Scientist: What surface does the binder cover on this target, a nucleotidyltransferase family protein from Pseudomonadota?

Colleague: A leucine-rich helix, the strand beside it, and nearby loops and helical turns bearing charged side chains. All structures and outcomes here are computational predictions, not experimental measurements.

Scientist: The target sequence is: MKPSQVLQEQHDRIVAIMREHARLSNLRVFGSVARGEDTDASDIDFVVDPAPHTTLLDLAGLRLDLQGLFGPYRIKVDLATPRALPKRAREQILSEAKPV

The starting design, a 93-residue minibinder, is: MSEREDVKKIVEFLINQIQFNDKLYDPDDVDEVAEEIIDDIEEELKEIDSKEERKKLLKKLLKLVKQYEEEQKVGNEFIRLLADKLEKLRKDQ

Backbone model:
């Protein structure tokens, strides 16, 4: 099953997960999913906005929760903040990113 | 036990970040990307009171980064630079 299909089917669960991560907001997809080019072999790439004092543990927790939703479909979850994106690709990635 | 589980989660997340940034590799951007990852690690270290636990985290990260570099079969400037920056950070603890 493609990541884009799982994203759509699991939307309510993703919203519920985000409520449990108060320091993280504005979850978006980028890459092949955002461009409508994903396949059964594609990863799903997320970018999220951290509030002040967000820790690596906060980010790790969100990635693991999202991986729990996509793992049964054998889909790898990548999670980044805007700051963690390569500088040259950052503007393009953020401009193509689509809200979840 | 809880602290060990937290360390494992952080290490796994950082390996995911390294793999993700290796996928987006840009030779003109390598140093800045590596520095931003190191900055994130430094901020996390401020949340760890124990000097020994900080050293342990950095040692484990360095080991995994070196294992990742070896498994890729082709040297990658980003991964080598990240390993060097991690080693320096570990020594500065």
């Amino acid at each position: 099953m493609k990541p884009s299909q799982v994203l759509q089917e699991q939307h309510d669960r993703i919203v519920a997960i985000m409520r449990e991560h108060a320091r993280l907001s504005n979850l978006r997809v980028f890459g092949s999913v955002a461009r409508g080019e994903d396949t059964d072999a594609s990863d799903i790439d997320f970018v999220v906005d951290p509030a002040p004092h967000t820790t690596l543990l906060d980010l790790a927790g969100l990635r693991l929760d999202l991986q729990g939703l996509f793992g049964p479909y054998r889909i790898k979850v990548d999670l980044a903040t805007p700051r963690a994106l390569p500088k040259r690709a950052r503007e393009q990635i953020l401009s193509e990113a689509k809200p979840v | 036990m809880s602290e060990r589980e937290d360390v494992k989660k952080i290490v796994e997340f950082l390996i995911n970040q390294i793999q993700f940034n290796d996928k987006l590799y840009d030779p003109d951007d390598v140093d800045e990307v590596a520095e931003e990852i190191i900055d994130d690690i430094e901020e996390e270290l401020k949340e760890i009171d124990s000097k020994e636990e900080r050293k342990k985290l950095l040692k484990k990260l360095l080991k995994l980064v070196k294992q990742y570099e070896e498994e890729q079969k082709v040297g990658n400037e980003f991964i080598r630079l990240l390993a060097d920056k991690l080693e320096k950070l570990r020594k500065d603890q």

How do they meet?

Colleague: The binder's first helix lays I10, F13 and L14 against the target's L56, and F20 against the target's F30, D78 and L85. A binder loop reaches the target's P86 to R88, and the second helix returns to L56. Each trial is compared with the best design so far.

Scientist: What does the replacement E43N do, in the binder's second helix?

Colleague: The calculation favors it, so it is carried forward. It removes a negative charge, but neither side chain makes a lasting contact with the target, so the contacts don't explain the gain.

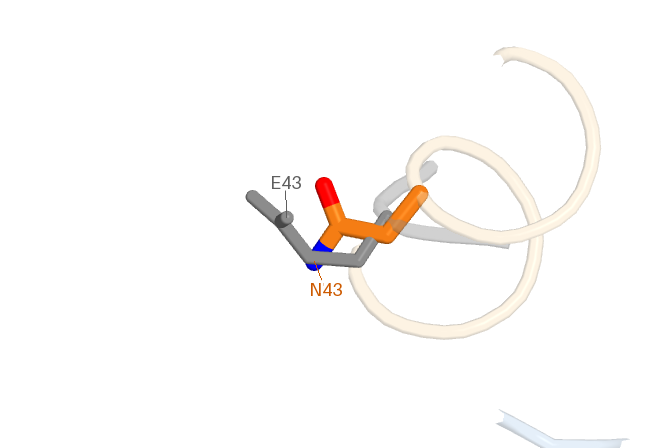
E43N has no target residue near enough to draw; close-ups show old side chains in gray, new ones in orange and target residues in blue. These views use one predicted model apiece and draw its polar contacts as dashes; only those that persist from model to model count as bonds in the text.

Scientist: And F20W, in the first helix?

Colleague: That is disfavored. The larger ring still lies against the target's D78 and L85, but trades F30 for P86. Phenylalanine may simply fit this spot better.

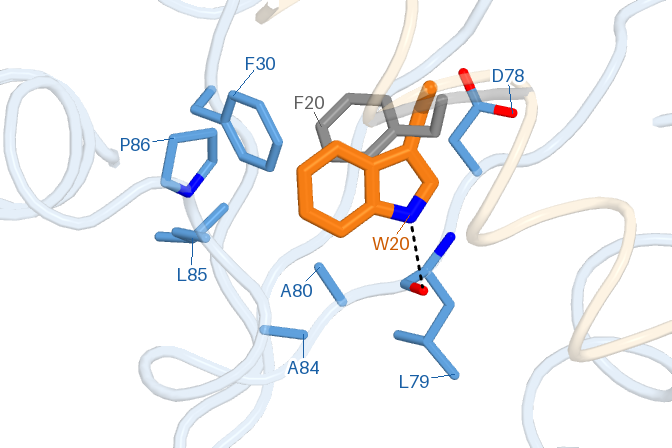
F20W with target residues including F30, D78, L85 and P86.

Scientist: What about F13V together with L24I?

Colleague: The pair is strongly disfavored, and the binder can no longer be placed reliably. F13 spreads over the target's L56, L59, A60, R63 and L79, while the binder's loop residue L24 rests on P86. Valine probably cannot fill the ring's space, though either replacement could be responsible.

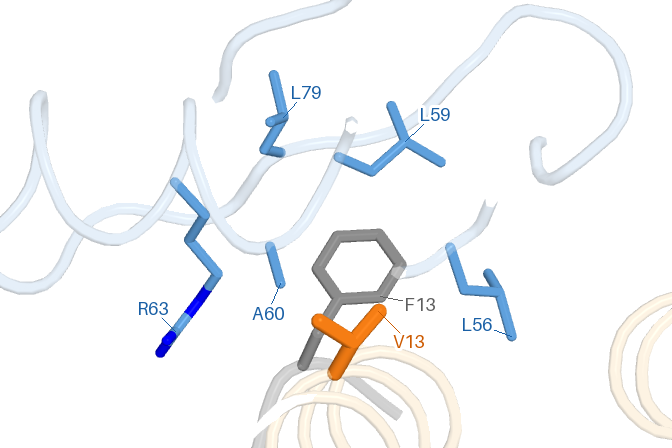
F13V with the target's L56, L59, A60, R63 and L79.

Scientist: How does D28W fare in the loop?

Colleague: The calculation disfavors it. A salt bridge to the target's R88 becomes a ring resting against that arginine, and the binder's D29 loses its hydrogen bond to the R88 backbone. A new salt bridge from binder E32 to target K87 apparently doesn't compensate.

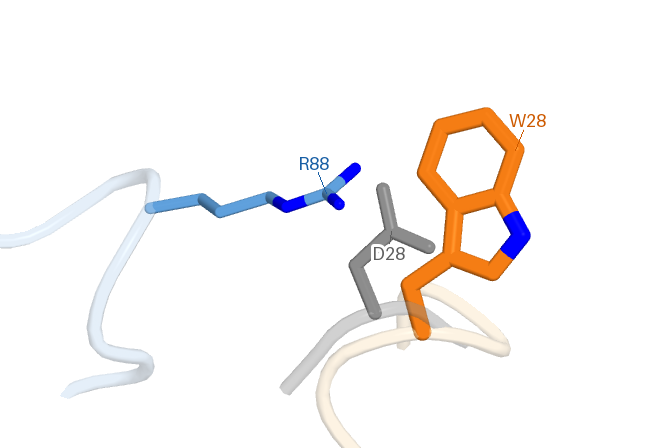
D28W with the target's R88.

Scientist: Suppose D26S, E44D and V74R come together?

Colleague: The combination is disfavored, with no dependable placement of the binder. Beforehand, its D26 forms a salt bridge with the target's R88, E44 hydrogen-bonds to the backbone of L56, and V74 has no regular partner. Serine removes the charge for that bridge, but this trial cannot separate the replacements.

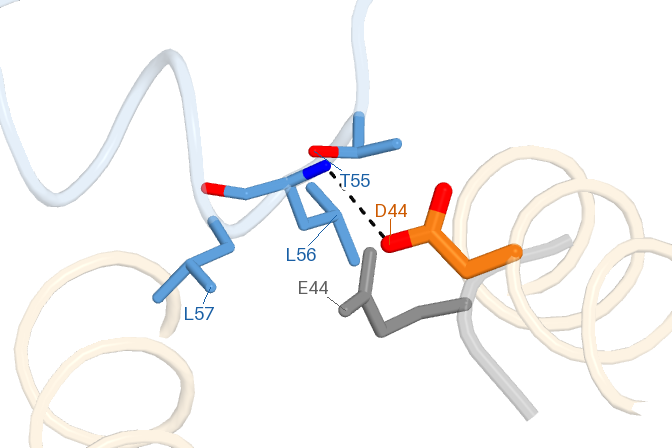
E44D with the target's T55, L56 and L57.

Scientist: Back in the first helix, what about N16R?

Colleague: It comes out disfavored. N16 hydrogen-bonds to the target's D78 and the backbone of V77. Arginine makes salt bridges with the target's D43 and D78, but also brings its positive charge close to R63 and K76. In such a mixed patch, repulsion may outweigh the attraction.

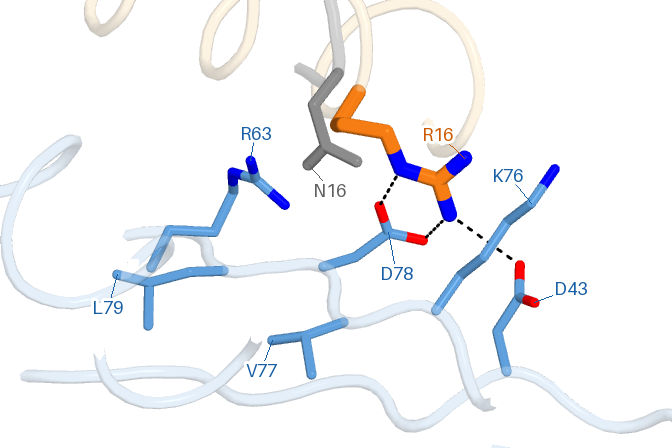
N16R with target residues including D43, R63, K76, V77 and D78.

Scientist: And D6Y, near the start of that helix?

Colleague: The calculation disfavors tyrosine there. Like aspartate, it touches the target's L57, so the ring finds no additional partner. Contacts elsewhere shift both ways and offer no clear explanation.

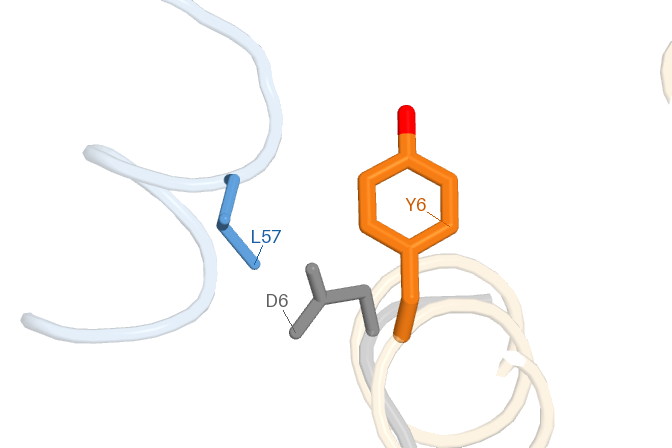
D6Y with the target's L57.

Scientist: What happens with K9Q, one turn along?

Colleague: Glutamine is disfavored. Lysine lies against the target's L57, whereas glutamine touches L64 instead. Lysine's long hydrocarbon stem may be the better cover for that leucine surface.

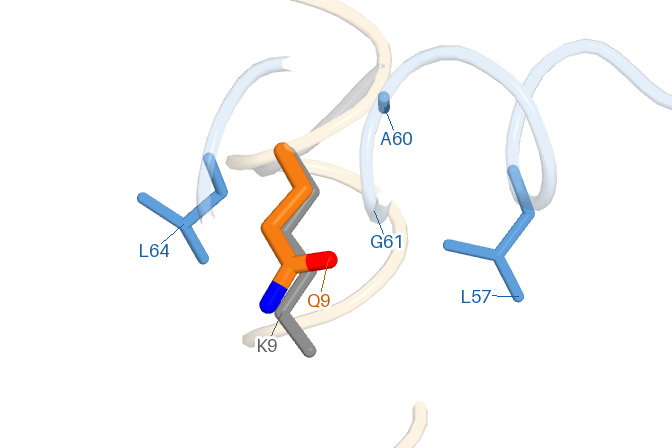
K9Q with the target's L57, A60, G61 and L64.

Scientist: What about reversing a charge with K23E?

Colleague: The reversal is disfavored by the calculation. The binder's K23 forms a salt bridge with the target's D43, whereas glutamate puts a negative charge near both D43 and D78. Turning attraction into repulsion is the likely cost.

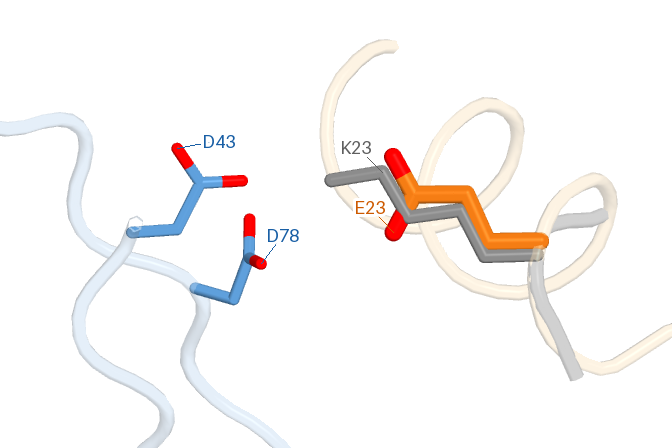
K23E with the target's D43 and D78.

Scientist: And Q19F, a turn earlier?

Colleague: It is strongly disfavored, and the model settles on no trustworthy arrangement. Q19 hydrogen-bonds to the target's K76, which phenylalanine's side chain cannot do. A bulky, nonpolar ring may suit this polar edge poorly, though the lost bond alone need not explain so large an effect.

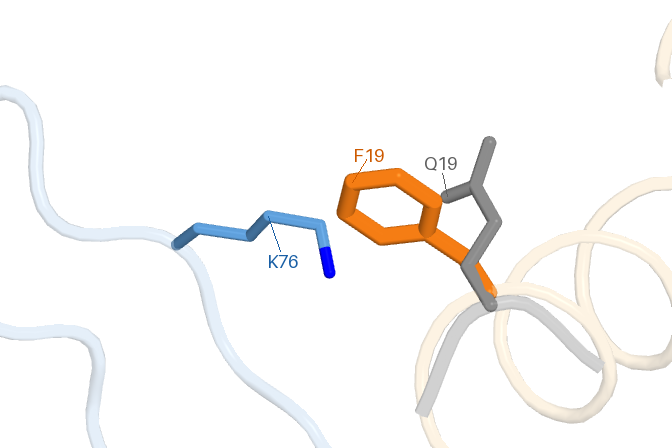
Q19F with the target's K76.

Scientist: How about L14N?

Colleague: The calculation strongly disfavors it, again leaving the binder's position uncertain. L14 sits against the target's L56, leucine on leucine. A polar amide probably disrupts that hydrophobic cluster, and may also weaken the binder's own helix.

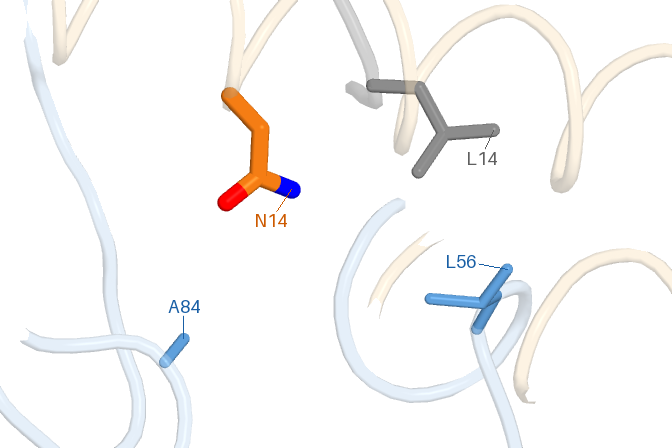
L14N, laid onto the earlier design's pose, with the target's L56 and A84.

Scientist: In the second helix, what do E36P, D39E and E44Q do together?

Colleague: They are neither favored nor disfavored, so none is kept. Proline gives up a salt bridge to the target's R90 but touches A84, and E39 preserves the bridge to R83. Q44 moves its hydrogen bond from the target's L56 backbone to that of L57, and also bonds to T55. Gains and losses may cancel.

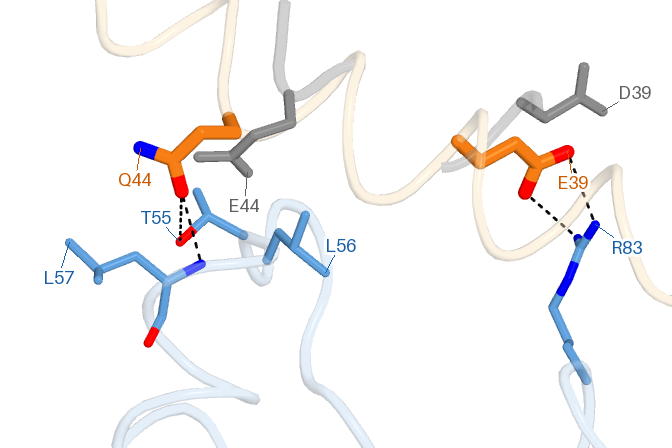
E44Q and D39E with the target's T55, L56, L57 and R83.

Scientist: What about E44D alone?

Colleague: It is strongly favored and joins the best design so far. Glutamate hydrogen-bonds to the backbone of the target's L56; aspartate bonds to the backbones of both L56 and L57, and nestles against T55. Backbone NH groups at the start of a helix need acceptors, and the shorter carboxylate seems well placed to cap them. The earlier setback with D26S and V74R therefore probably arises from those replacements or the combination.

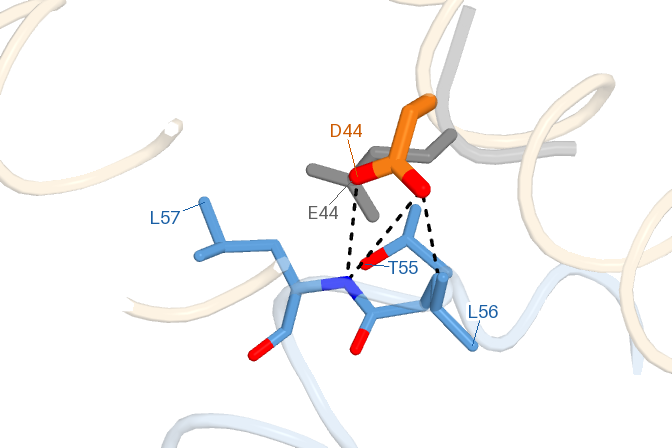
E44D, with the old binder laid onto the new pose, beside the target's T55, L56 and L57.

Scientist: And next door in the binder, N43T?

Colleague: Threonine is strongly disfavored. With D44 present, N43 now lies along the target's H53, T54 and T55 and hydrogen-bonds to the T54 backbone. Threonine keeps none of this, and the binder's I37 and D40 lose contacts with the target's L56. Its shorter, branched side chain probably cannot reach the loop as the amide does.

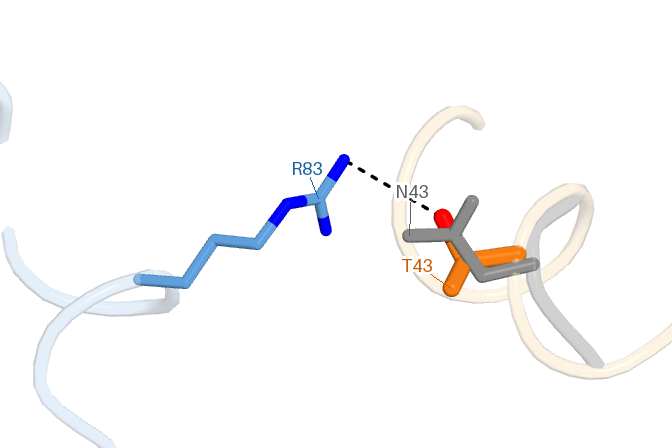
N43T, with the old binder laid onto the new pose, and the target's R83.

Scientist: What comes of L14K with D40N?

Colleague: The calculation strongly disfavors them and gives no reliable pose. Both original residues touch the target's L56, and D40 also makes a backbone-to-backbone hydrogen bond with it. A charge at binder position 14 is a plausible culprit, given L14N, but D40N is not tested separately.

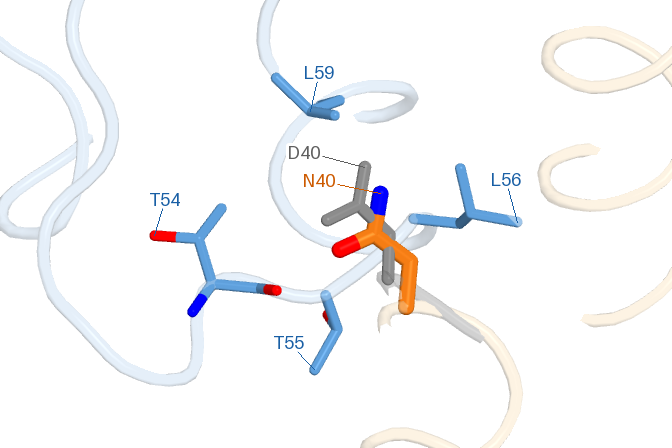
D40N with the target's T54, T55, L56 and L59.

Scientist: And I37L with D40M?

Colleague: This pair is favored, and both are carried forward. L37 only grazes the target's L56, where isoleucine sits against it. M40 keeps the backbone hydrogen bond and extends its contact from L56 to P50 and L59, while binder E32 and D39 gain salt bridges to target R90 and R83. A flexible, nonpolar side chain plausibly suits that hydrophobic patch better than a carboxylate, though the credit belongs to the pair.

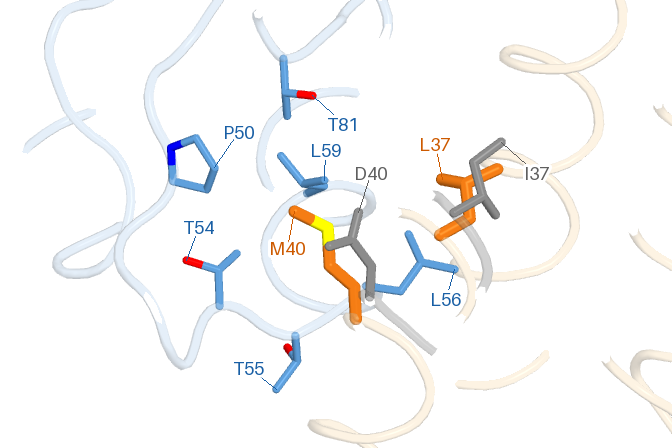
D40M and I37L with target residues including P50, L56, L59 and T81.

Scientist: What does V30T do, where the second helix begins?

Colleague: The calculation is essentially indifferent, so valine stays. The side chains are similar in shape, and neither consistently touches the target.

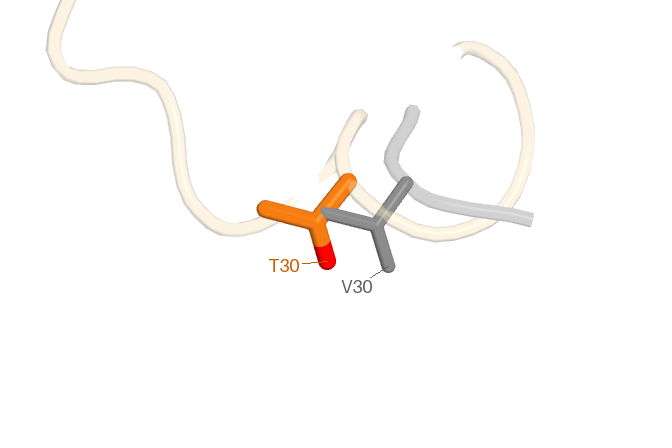
V30T, with no target residue near enough to draw.

Scientist: And D29E, just before it?

Colleague: There is no real preference, and aspartate remains. Both acids rest against the target's P86 and K87 and hydrogen-bond to the K87 backbone. Glutamate also reaches the R88 backbone, while the binder's F20 loses touch with target A80. This loop position seems to tolerate either length.

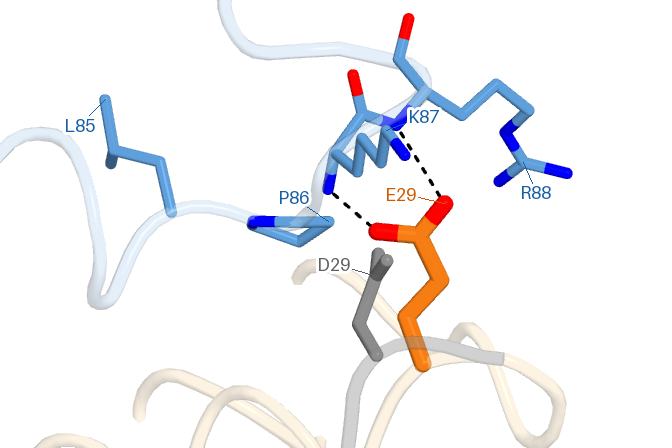
D29E with the target's L85, P86, K87 and R88.

Scientist: What about N16Y, D28P and I48L together?

Colleague: The calculation favors the set, and it is kept. Y16 lies against the target's R63 and D78 and hydrogen-bonds to the L79 backbone, replacing asparagine's bonds to V77 and D78. Unlike arginine, it brings no charge to this mixed patch. D28 has by now lost its target contact, and P28 meets the target's A84, perhaps also stiffening the loop. Position 48 makes no lasting contact either way. Elsewhere, binder D26 gains a hydrogen bond to the target's A89 backbone, while Q19 loses its bond to K76, so that bond appears dispensable here. No single replacement can be credited.

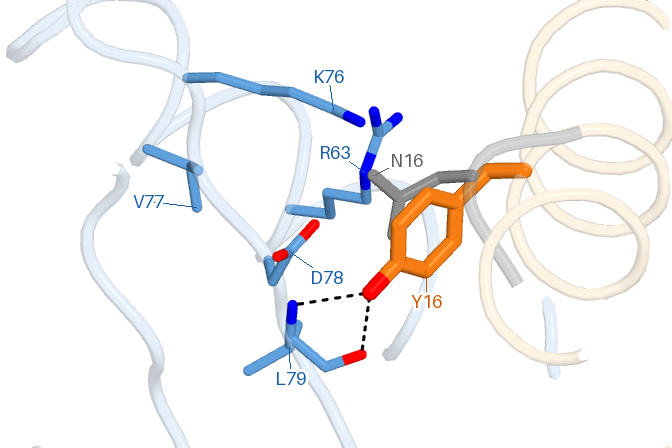
N16Y with the target's R63, K76, V77, D78 and L79.

Scientist: Which design is best overall?

Colleague: The one carrying N16Y, D28P, I37L, D40M, E43N, E44D and I48L. It is strongly favored over the start, and its interface is predicted with confidence.

Its sequence is: MSEREDVKKIVEFLIYQIQFNDKLYDPPDVDEVAEELIDMIENDLKELDSKEERKKLLKKLLKLVKQYEEEQKVGNEFIRLLADKLEKLRKDQ

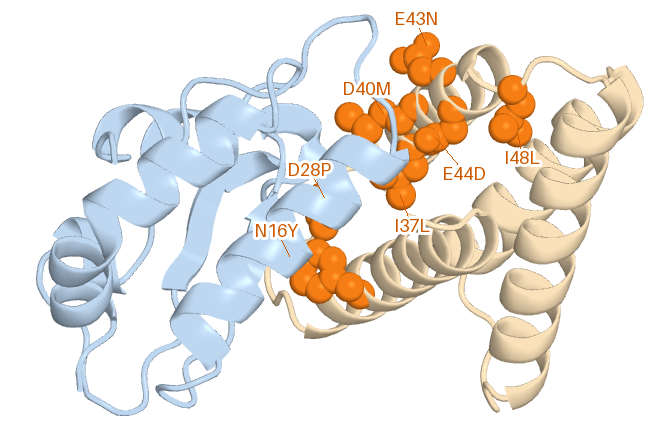
The whole final complex, with the target in pale blue, the binder in pale orange and side chains that differ from the start as orange spheres.

Scientist: So what does this target want from a binder?

Colleague: The predictions favor a nonpolar cluster around the target's L56, supplied by binder I10, F13, L14, M40 and I41. Beside it, they favor a short acid at binder position 44 to cap the backbone of L56 and L57, and asparagine at 43 to engage the target's loop from P52 to T54. These give the clearest single-replacement lessons, along with keeping leucine at 14.

Along the first helix, they favor keeping D6, K9 and F20, an uncharged residue at 16, glutamine at 19, and lysine at 23 facing the target's D43 and D78. In the final model, binder acids D29, E32 and E35 pair with the target's K87, R90 and R83.

The predictions argue against polar or charged residues at binder position 14, arginine at 16, an acid at 23, threonine at 43 and, less certainly, a small residue at 13. Extra aromatic bulk is no general remedy: it is disfavored at 6, 19, 20 and 28, and appears in a favored design only at 16, alongside other replacements.